# Editing a minibinder against a Knr4/Smi1-like protein

Let us begin with an arginine. It sat on a loop of our target, a Knr4/Smi1-like domain-containing protein from Nostocales, and faced a leucine, a glutamate and another arginine on a 68-residue minibinder. All the structures and binding outcomes here came from computation, and none was measured.

The target, possibly one domain of the full protein: MTCYHQLLETIAQEHQKFQQSMQPPCNPQKLIQLKEKVENQLNCTLPDGYIEFLSITNGLDWNGLLIFASETIPIVGYTDRKIPGFVDMNLLYRENEDCLDLLFFGESGIDSYVYCISTKQYQILDRVSLDLTEIFDSFEMLIYQAFRSHL

The starting binder: RPRSRFYRILEARLEGEIEYLREEIEELREEIEENRGDPEKYERLKEWLKRLERRLRKLERQYRRVRQ

Structure prediction before any mutation:
């Protein structure tokens, strides 16, 4: 059981208050495909905590917090807005060799939310400088902090 | 000299986010004016506008940092 579920329910209620909808759960077949793409194209194992999050809602774009989806997909209710896909964004960021050791889950106005492969740490980085701000033991703890700071 | 590829990517993303958010704010201001006769919706839309304006200020600060 993850500590962020109550915060995610609050975010869902906020969506309804502003006549918006959460992304639907990512279906299991797409999650399998995502895991294979991450292994093949990013040369690492996709963290289970992020897979669990996507099985609840396939990405998030809320109040300045962006969590990447299983693939670049439309935001529910919009024809011209999309949530970027995890692999697409990580391939883009990895054009900088300093980011080859990172998996980016998302970003906000001031923060990037990542997993550092070599240290096995979940981290909040300054979005501009990539300076380390905070370390977490799990994806669940990282995303809990991200949710708290955007409610 | 900072790594130019990363900063060009970040600059482009921030520019796009700022441009999109400015457009959303203008559309929302028009919607607020159209709904002055519905107090509940009017207050809800104004709350949303305050959130968008805070987000825009954050993005503008980051954009200035990237361009320094």
């Amino acid at each position: 059981m993850t500590c962020y579920h109550q915060l995610l329910e609050t975010i869902a209620q906020e969506h309804q208050k502003f006549q918006q909808s959460m992304q639907p759960p990512c279906n299991p077949q797409k999650l399998i495909q995502l895991k294979e793409k991450v292994e093949n194209q990013l040369n690492c194992t996709l963290p289970d905590g992020y897979i669990e999050f996507l099985s609840i809602t396939n990405g998030l774009d809320w109040n300045g917090l962006l969590i990447f989806a299983s693939e670049t997909i439309p935001i529910v209710g919009y024809t011209d807005r999309k949530i970027p896909g995890f692999v697409d964004m990580n391939l883009l960021y990895r054009e900088n060799e300093d980011c080859l050791d990172l998996l980016f889950f998302g970003e906000s106005g001031i923060d990037s939310y990542v997993y550092c492969i070599s240290t096995k740490q979940y981290q909040i980085l300054d979005r501009v400088s990539l300076d380390l701000t905070e370390i977490f033991d799990s994806f669940e703890m990282l995303i809990y902090q991200a949710f708290r700071s955007h409610l | 000299r900072p790594r130019s590829r990363f900063y060009r990517i970040l600059e482009a993303r921030l520019e796009g986010e700022i441009e999109y958010l400015r457009e959303e704010i203008e559309e929302l201001r028009e919607e607020i004016e159209e709904n002055r006769g519905d107090p509940e919706k009017y207050e809800r839309l104004k709350e949303w506008l305050k959130r968008l304006e805070r987000r825009l200020r954050k993005l503008e600060r980051q954009y200035r940092r990237v361009r320094q």

That arginine was the target's R127. The binder's first helix ran past it and the target's Y93 and V128. The second helix stretched from the target's K17, F18 and W62 back to I110 and V128. Each step edited the baseline, meaning the best design up to that point.

## 1. Y20R

Following Y20R, the target was predicted to be bound better than by the baseline. On the first helix, the tyrosine had rested against the target's R81 and hydrogen-bonded to it. Arginine kept the packing, gave up the bond and brought positive charges together, so the contacts do not explain the gain. Y20R was carried forward.

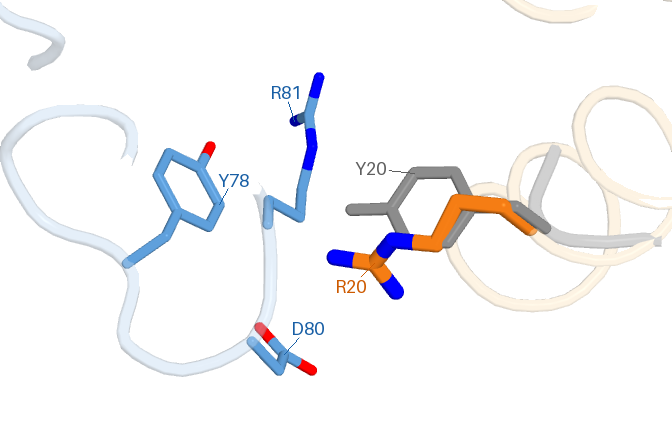
Y20R near the target's Y78, D80 and R81, with the old side chain in gray, the new one in orange and target residues in blue. Each close-up shows one of several predicted models, with close polar atoms joined by dashes; the text goes by what most predictions agree on, which may be fewer bonds.

## 2. Y7L/L10I/R65I

The Y7L/L10I/R65I variant came out as a weaker predicted binder than the baseline. All three original residues had lain against the target's V128, with L10 also meeting R127 and R65 forming a salt bridge to D126. The new L7 and I10 only grazed the target, and I65 lost steady contact. Loosening the hold on this loop probably hurt, though no single edit can be blamed. The baseline stayed.

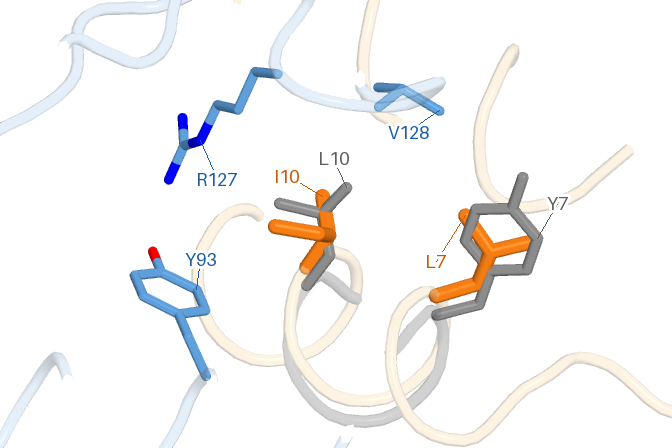
L10I and Y7L beside the target's Y93, R127 and V128.

## 3. R51L

When introduced into the baseline, R51L impaired predicted binding. From the second helix, the arginine had formed a salt bridge with the target's E14 and leaned on F18. Leucine did neither and merely brushed N63. Being shorter and branched, it may have lacked the reach this position needed. We kept R51.

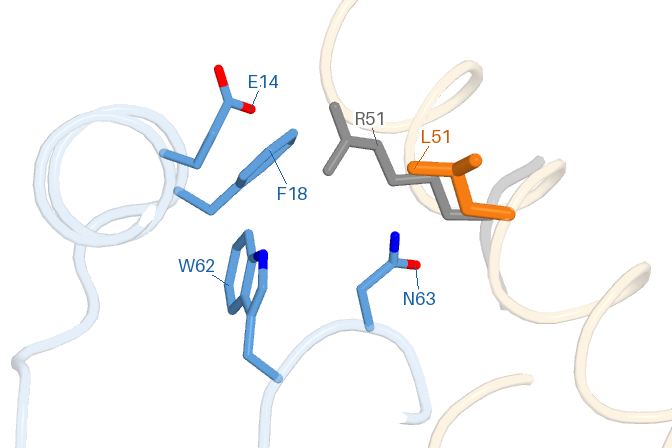
R51L with the target's E14, F18, W62 and N63.

## 4. F6Q

The bottom line on F6Q was poorer predicted binding. The phenylalanine, early in the first helix, had nestled among the target's Y93, N96 and L130. Glutamine kept only N96, to which it added a hydrogen bond. A flexible amide was apparently a poor trade for a ring against those largely nonpolar neighbours, and the edit was dropped.

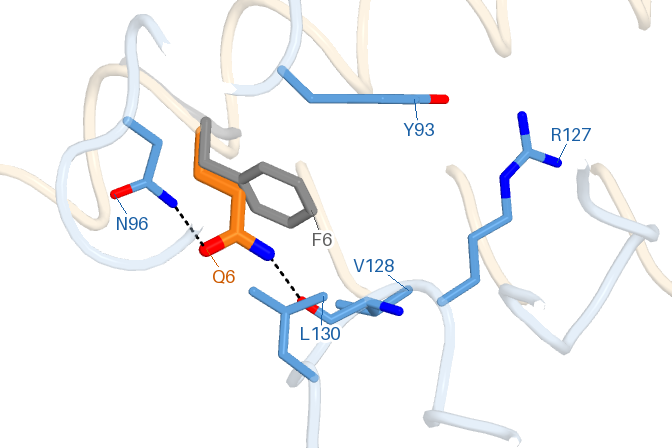
F6Q among the target's Y93, N96, R127, V128 and L130.

## 5. F6Y/R20Y

With F6Y/R20Y, the target was expected to be bound about as well as before. Y6 preserved the ring's packing and added a hydrogen bond to the target's R127 backbone. Y20 regained its bond to the target's R81, while the binder's E24 lost a salt bridge to that residue. Since R20Y undid an earlier gain, F6Y may have made up the difference. Neither was adopted here.

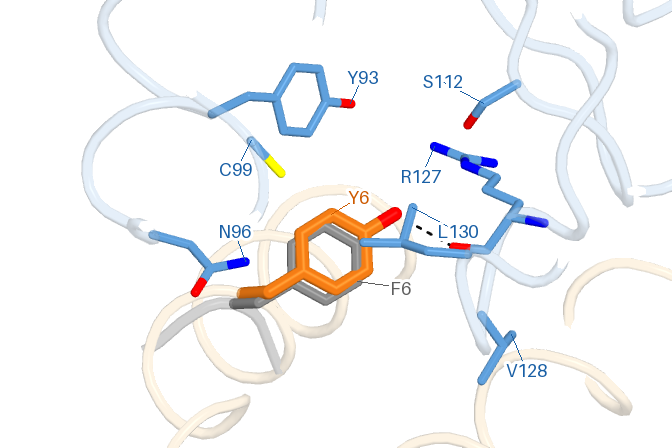
F6Y with the target's Y93, N96, R127 and L130.

## 6. L59F

Built from the baseline, the L59F variant was a far weaker binder in the model. The leucine, on the second helix, had made only glancing contact with the target's G109 and R127. Phenylalanine pressed against G109. Why would closer contact hurt? Glycine leaves the backbone exposed, and a rigid ring against it may have kept the helix from settling. L59 remained.

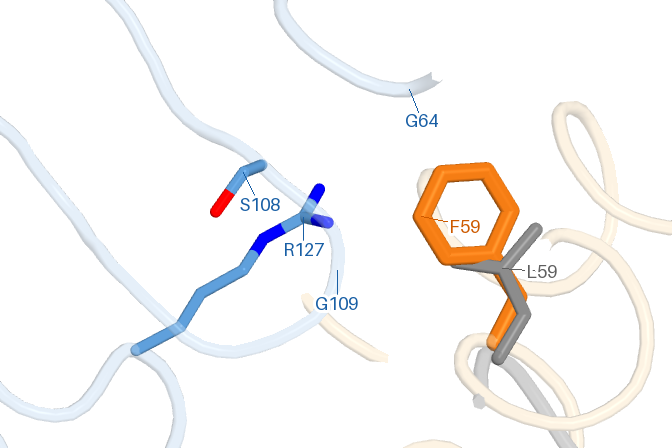
L59F near the target's G64, S108, G109 and R127.

## 7. R13N

Introducing R13N severely impaired predicted binding. From the middle of the first helix, the arginine had lain along the target's M89, hydrogen-bonded to Y93 and formed a salt bridge with E107. Asparagine held on to none of them, and the binder's R20 also left the target's R81. The arginine's length and charge seem to have been well worth its closeness to the target's positive R127, so we kept it.

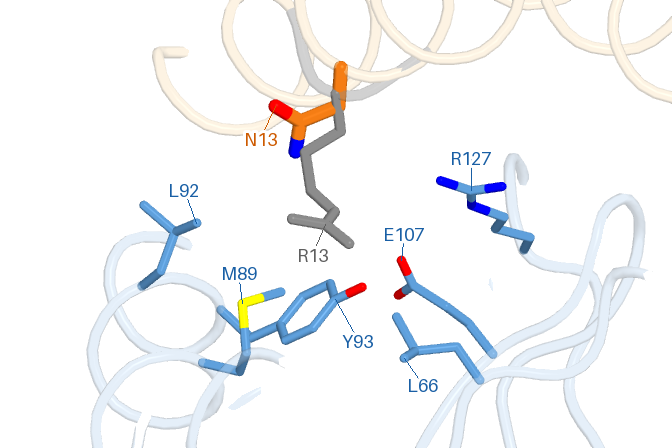
R13N facing the target's M89, Y93, E107 and R127.

## 8. F6Y/Q62S

For F6Y/Q62S, the bottom line was improved predicted binding. Y6 again kept its packing and reached the target's R127 backbone with its hydroxyl. On the second helix, the binder's Q62 had rested on the target's I110 and V128, whereas the smaller serine hydrogen-bonded to the G109 backbone. The binder's Y7 eased away from V128.

Backbone hydrogen bonds can help fix a helix in place, which may explain the gain, but we cannot divide the credit. Both edits entered the baseline.

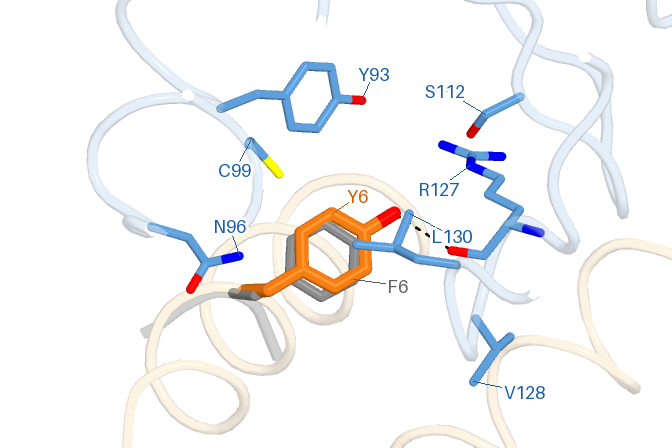
F6Y alongside the target's Y93, N96, R127 and L130.

## 9. P2S/L10F/E24L

Following P2S/L10F/E24L, the target was predicted to be bound far worse. The binder's P2 had only skimmed the target, and serine made no steady contact. L24 could not replace the glutamate's salt bridge to the target's R81. F10 turned from the target's R127 and V128 toward Y93, and the hydrogen bonds from the binder's Y6 and R13 vanished. The ring may have displaced its neighbours, although it was not tested alone. All three edits were set aside.

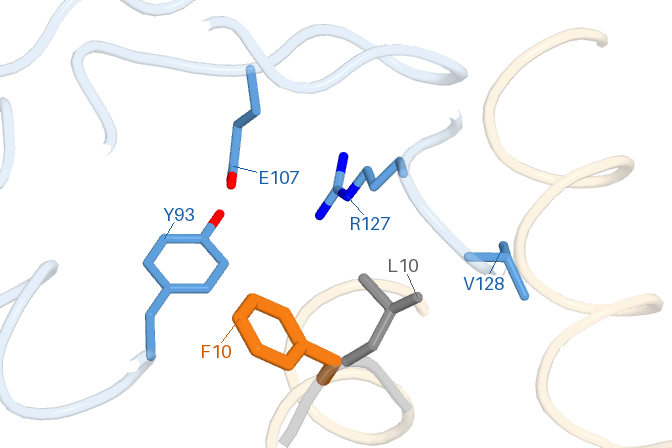
L10F with the target's Y93, E107, R127 and V128.

## 10. P2N/I9Y/L10W

The P2N/I9Y/L10W variant was predicted to be a much weaker binder. The binder's I9 had fitted against the target's L92 and Y93, and L10 against R127 and V128. The model could not place the variant with confidence, so we have no new contacts to read. Crowding by adjacent large rings is plausible, but remains a guess. The baseline stood.

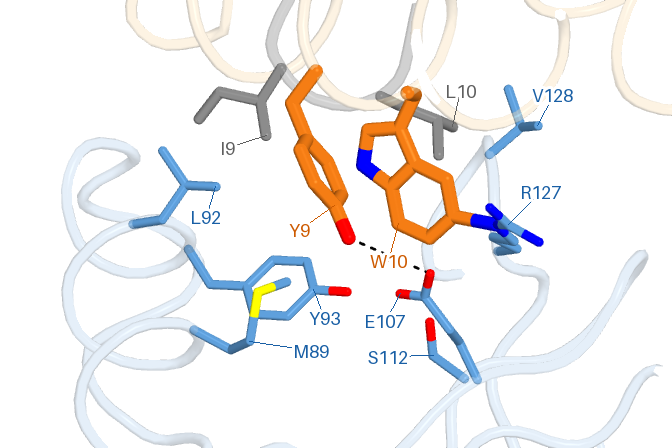
L10W and I9Y near the target's L92, Y93, R127 and V128.

## 11. R5K/R20K

Putting R5K/R20K into the binder had little effect on predicted binding. Position 5, at the start of the first helix, shifted from the target's E95 to N96. K20 stayed loosely near the target's D80 and R81, much where the arginine had been. Both swaps preserved the positive charge, and neither position appeared to need arginine in particular. We kept the baseline.

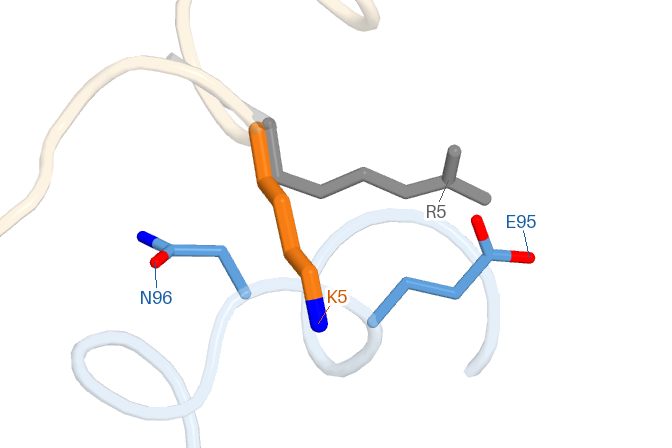
R5K beside the target's E95 and N96.

## 12. Y7H/R44W/E47Q

The verdict on Y7H/R44W/E47Q was essentially unchanged predicted binding. H7 hydrogen-bonded to the target's V128 backbone, where tyrosine had been only loosely engaged. On the second helix, W44 kept the arginine's contact with the target's K17 but lost F18, and Q47 gave up the salt bridge to K17. Either gains and losses cancelled, or these contacts mattered little. Nothing was carried forward.

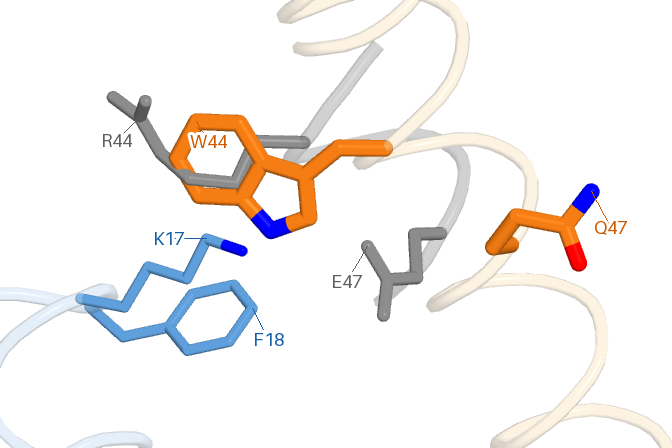
R44W and E47Q facing the target's K17 and F18.

## 13. R5P/R44I

After R5P/R44I, the model had the target bound about as well as by the baseline. Proline, often tolerated in a helix's opening turn, met the target's N96 in place of E95. I44 retained the target's F18 and let go of K17. With both arginines gone at no evident cost, their charges looked dispensable. The baseline was unchanged.

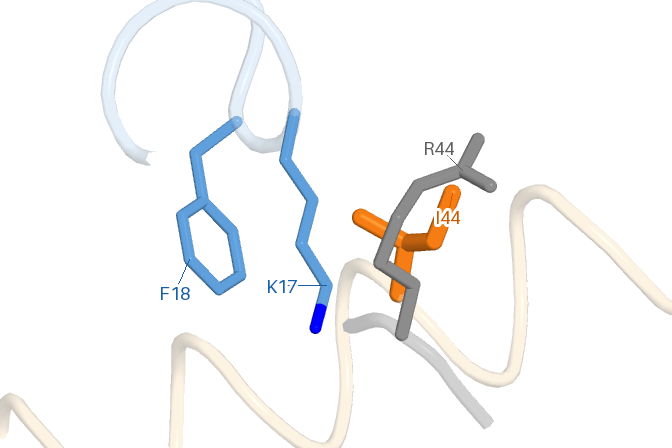
R44I next to the target's K17 and F18.

## 14. R5V/R51M/R55Q

The R5V/R51M/R55Q variant was a stronger predicted binder than the baseline. V5 touched the target's N96 as well as E95. M51 gave up the arginine's salt bridge to the target's E14, but escaped the like charge of K17 and spread across F18, W62 and N63. Q55 kept the packing on the target's N63 and G64 and added a hydrogen bond to the G64 backbone.

Recall that leucine at 51 had lost F18. Methionine, unbranched and flexible, could apparently reach that aromatic patch. Still, the credit belongs to the set, and all three edits were carried forward.

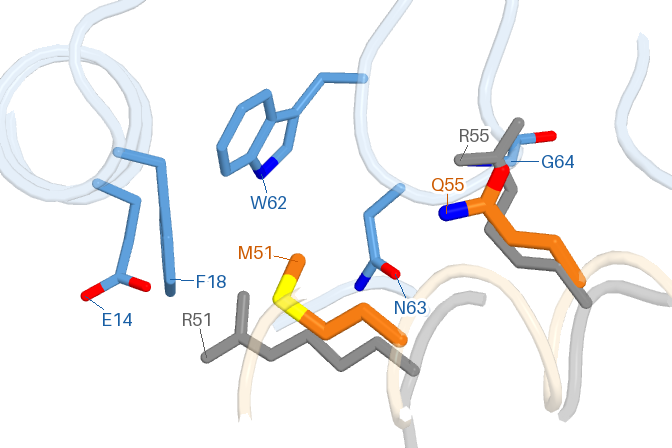
R51M and R55Q with the target's E14, F18, W62, N63 and G64.

## 15. Y7V

On its own, Y7V made no appreciable difference to predicted binding. The tyrosine had only brushed the target's V128, and valine made no steady contact, so there was probably little to lose. Nearby, the binder's R3 lost its links to the target's D98 and S129, also without evident cost. Y7 stayed.

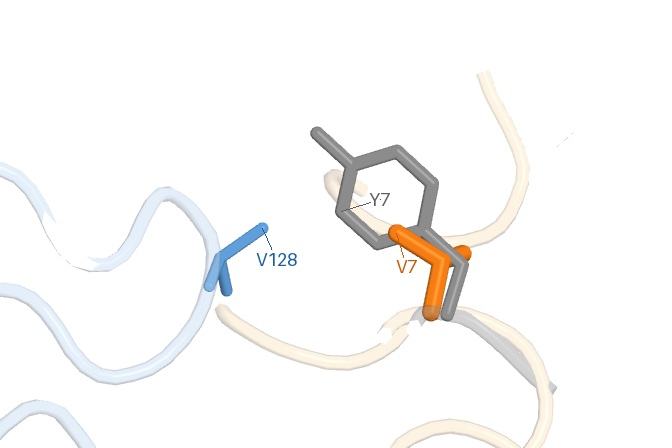
Y7V near the target's V128.

## 16. L59I

The bottom line on L59I was that predicted binding held about level. Leucine had grazed the target's G109 and R127, and isoleucine grazed only G109. Set beside the phenylalanine result, this suggests room for a medium aliphatic side chain but not for a ring. We retained L59.

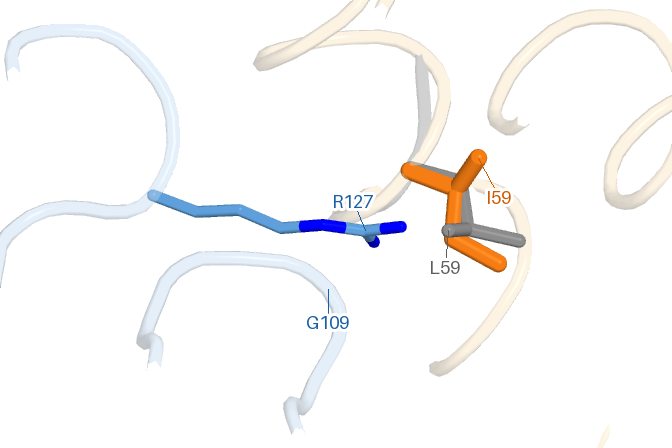
L59I beside the target's G109 and R127.

## 17. R3E

Following R3E, the target was expected to be bound about as well as before. From the binder's opening loop, the arginine had formed a salt bridge with the target's D98, hydrogen-bonded to the S129 backbone and rested on L130. Glutamate kept none of this. Contacts from an exposed, possibly mobile tail may be worth less than they look. R3 was kept.

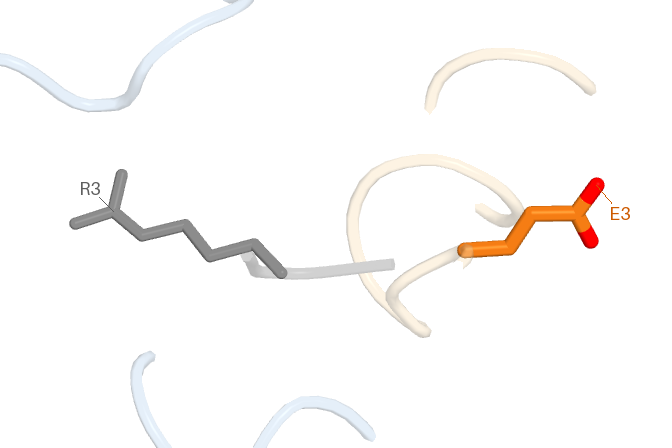
R3E, with the old binder laid onto the new pose and no target residue close enough to be drawn.

## 18. S62Y

Made from the baseline, the S62Y variant was a far weaker predicted binder. The serine's hydrogen bond to the target's G109 backbone gave way to a ring lying against G109 and I110. Glutamine had been accommodated here earlier, without that bond, so the tyrosine's bulk was a likely part of the trouble. S62 stayed.

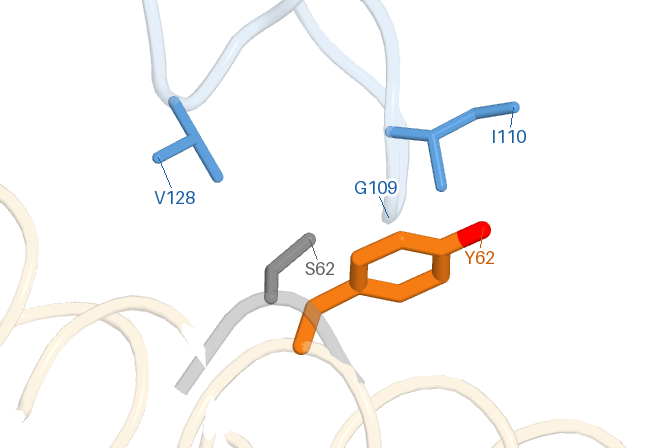
S62Y with the target's G109, I110 and V128.

## What this target wants from a binder

The best design overall came from step 14 and carried R5V/F6Y/Y20R/R51M/R55Q/Q62S. It was predicted to bind far better than the starting design, with a confidently modelled interface.

Its sequence: RPRSVYYRILEARLEGEIERLREEIEELREEIEENRGDPEKYERLKEWLKMLERQLRKLERSYRRVRQ

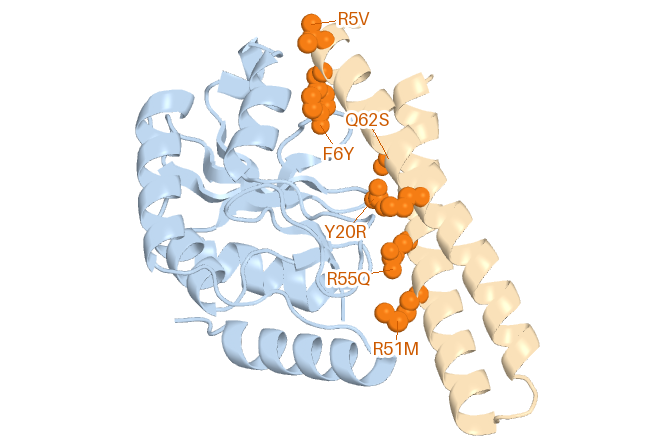
The whole final complex, with the target in pale blue, the binder in pale orange and the side chains that differ from the start as orange spheres.

So what did the predictions favor? On the first helix, they favored an aromatic ring at position 6 against the target's Y93, N96 and L130, probably best as a tyrosine reaching the R127 backbone. They favored arginine at 13, spanning the target's M89, Y93 and E107. The aliphatic I9 and L10 looked worth keeping, although they were only changed alongside other residues. At 20, arginine beat tyrosine for reasons that remained unclear.

On the second helix, the predictions favored a long side chain at 51 that reached the target's F18. The best design had methionine there, with glutamine at 55 and serine at 62 bonding to the target's backbone at G64 and G109. Position 59 suited leucine or isoleucine. The binder's E17 and W48, which met the target's R127 and its F18/W62 patch respectively, were never tested.

Binder positions 3, 5, 7 and 44 looked forgiving. What the predictions argued against was shortening R13, giving up the ring at 6, placing leucine at 51, or adding aromatic bulk at 59, at 62 and probably at 10.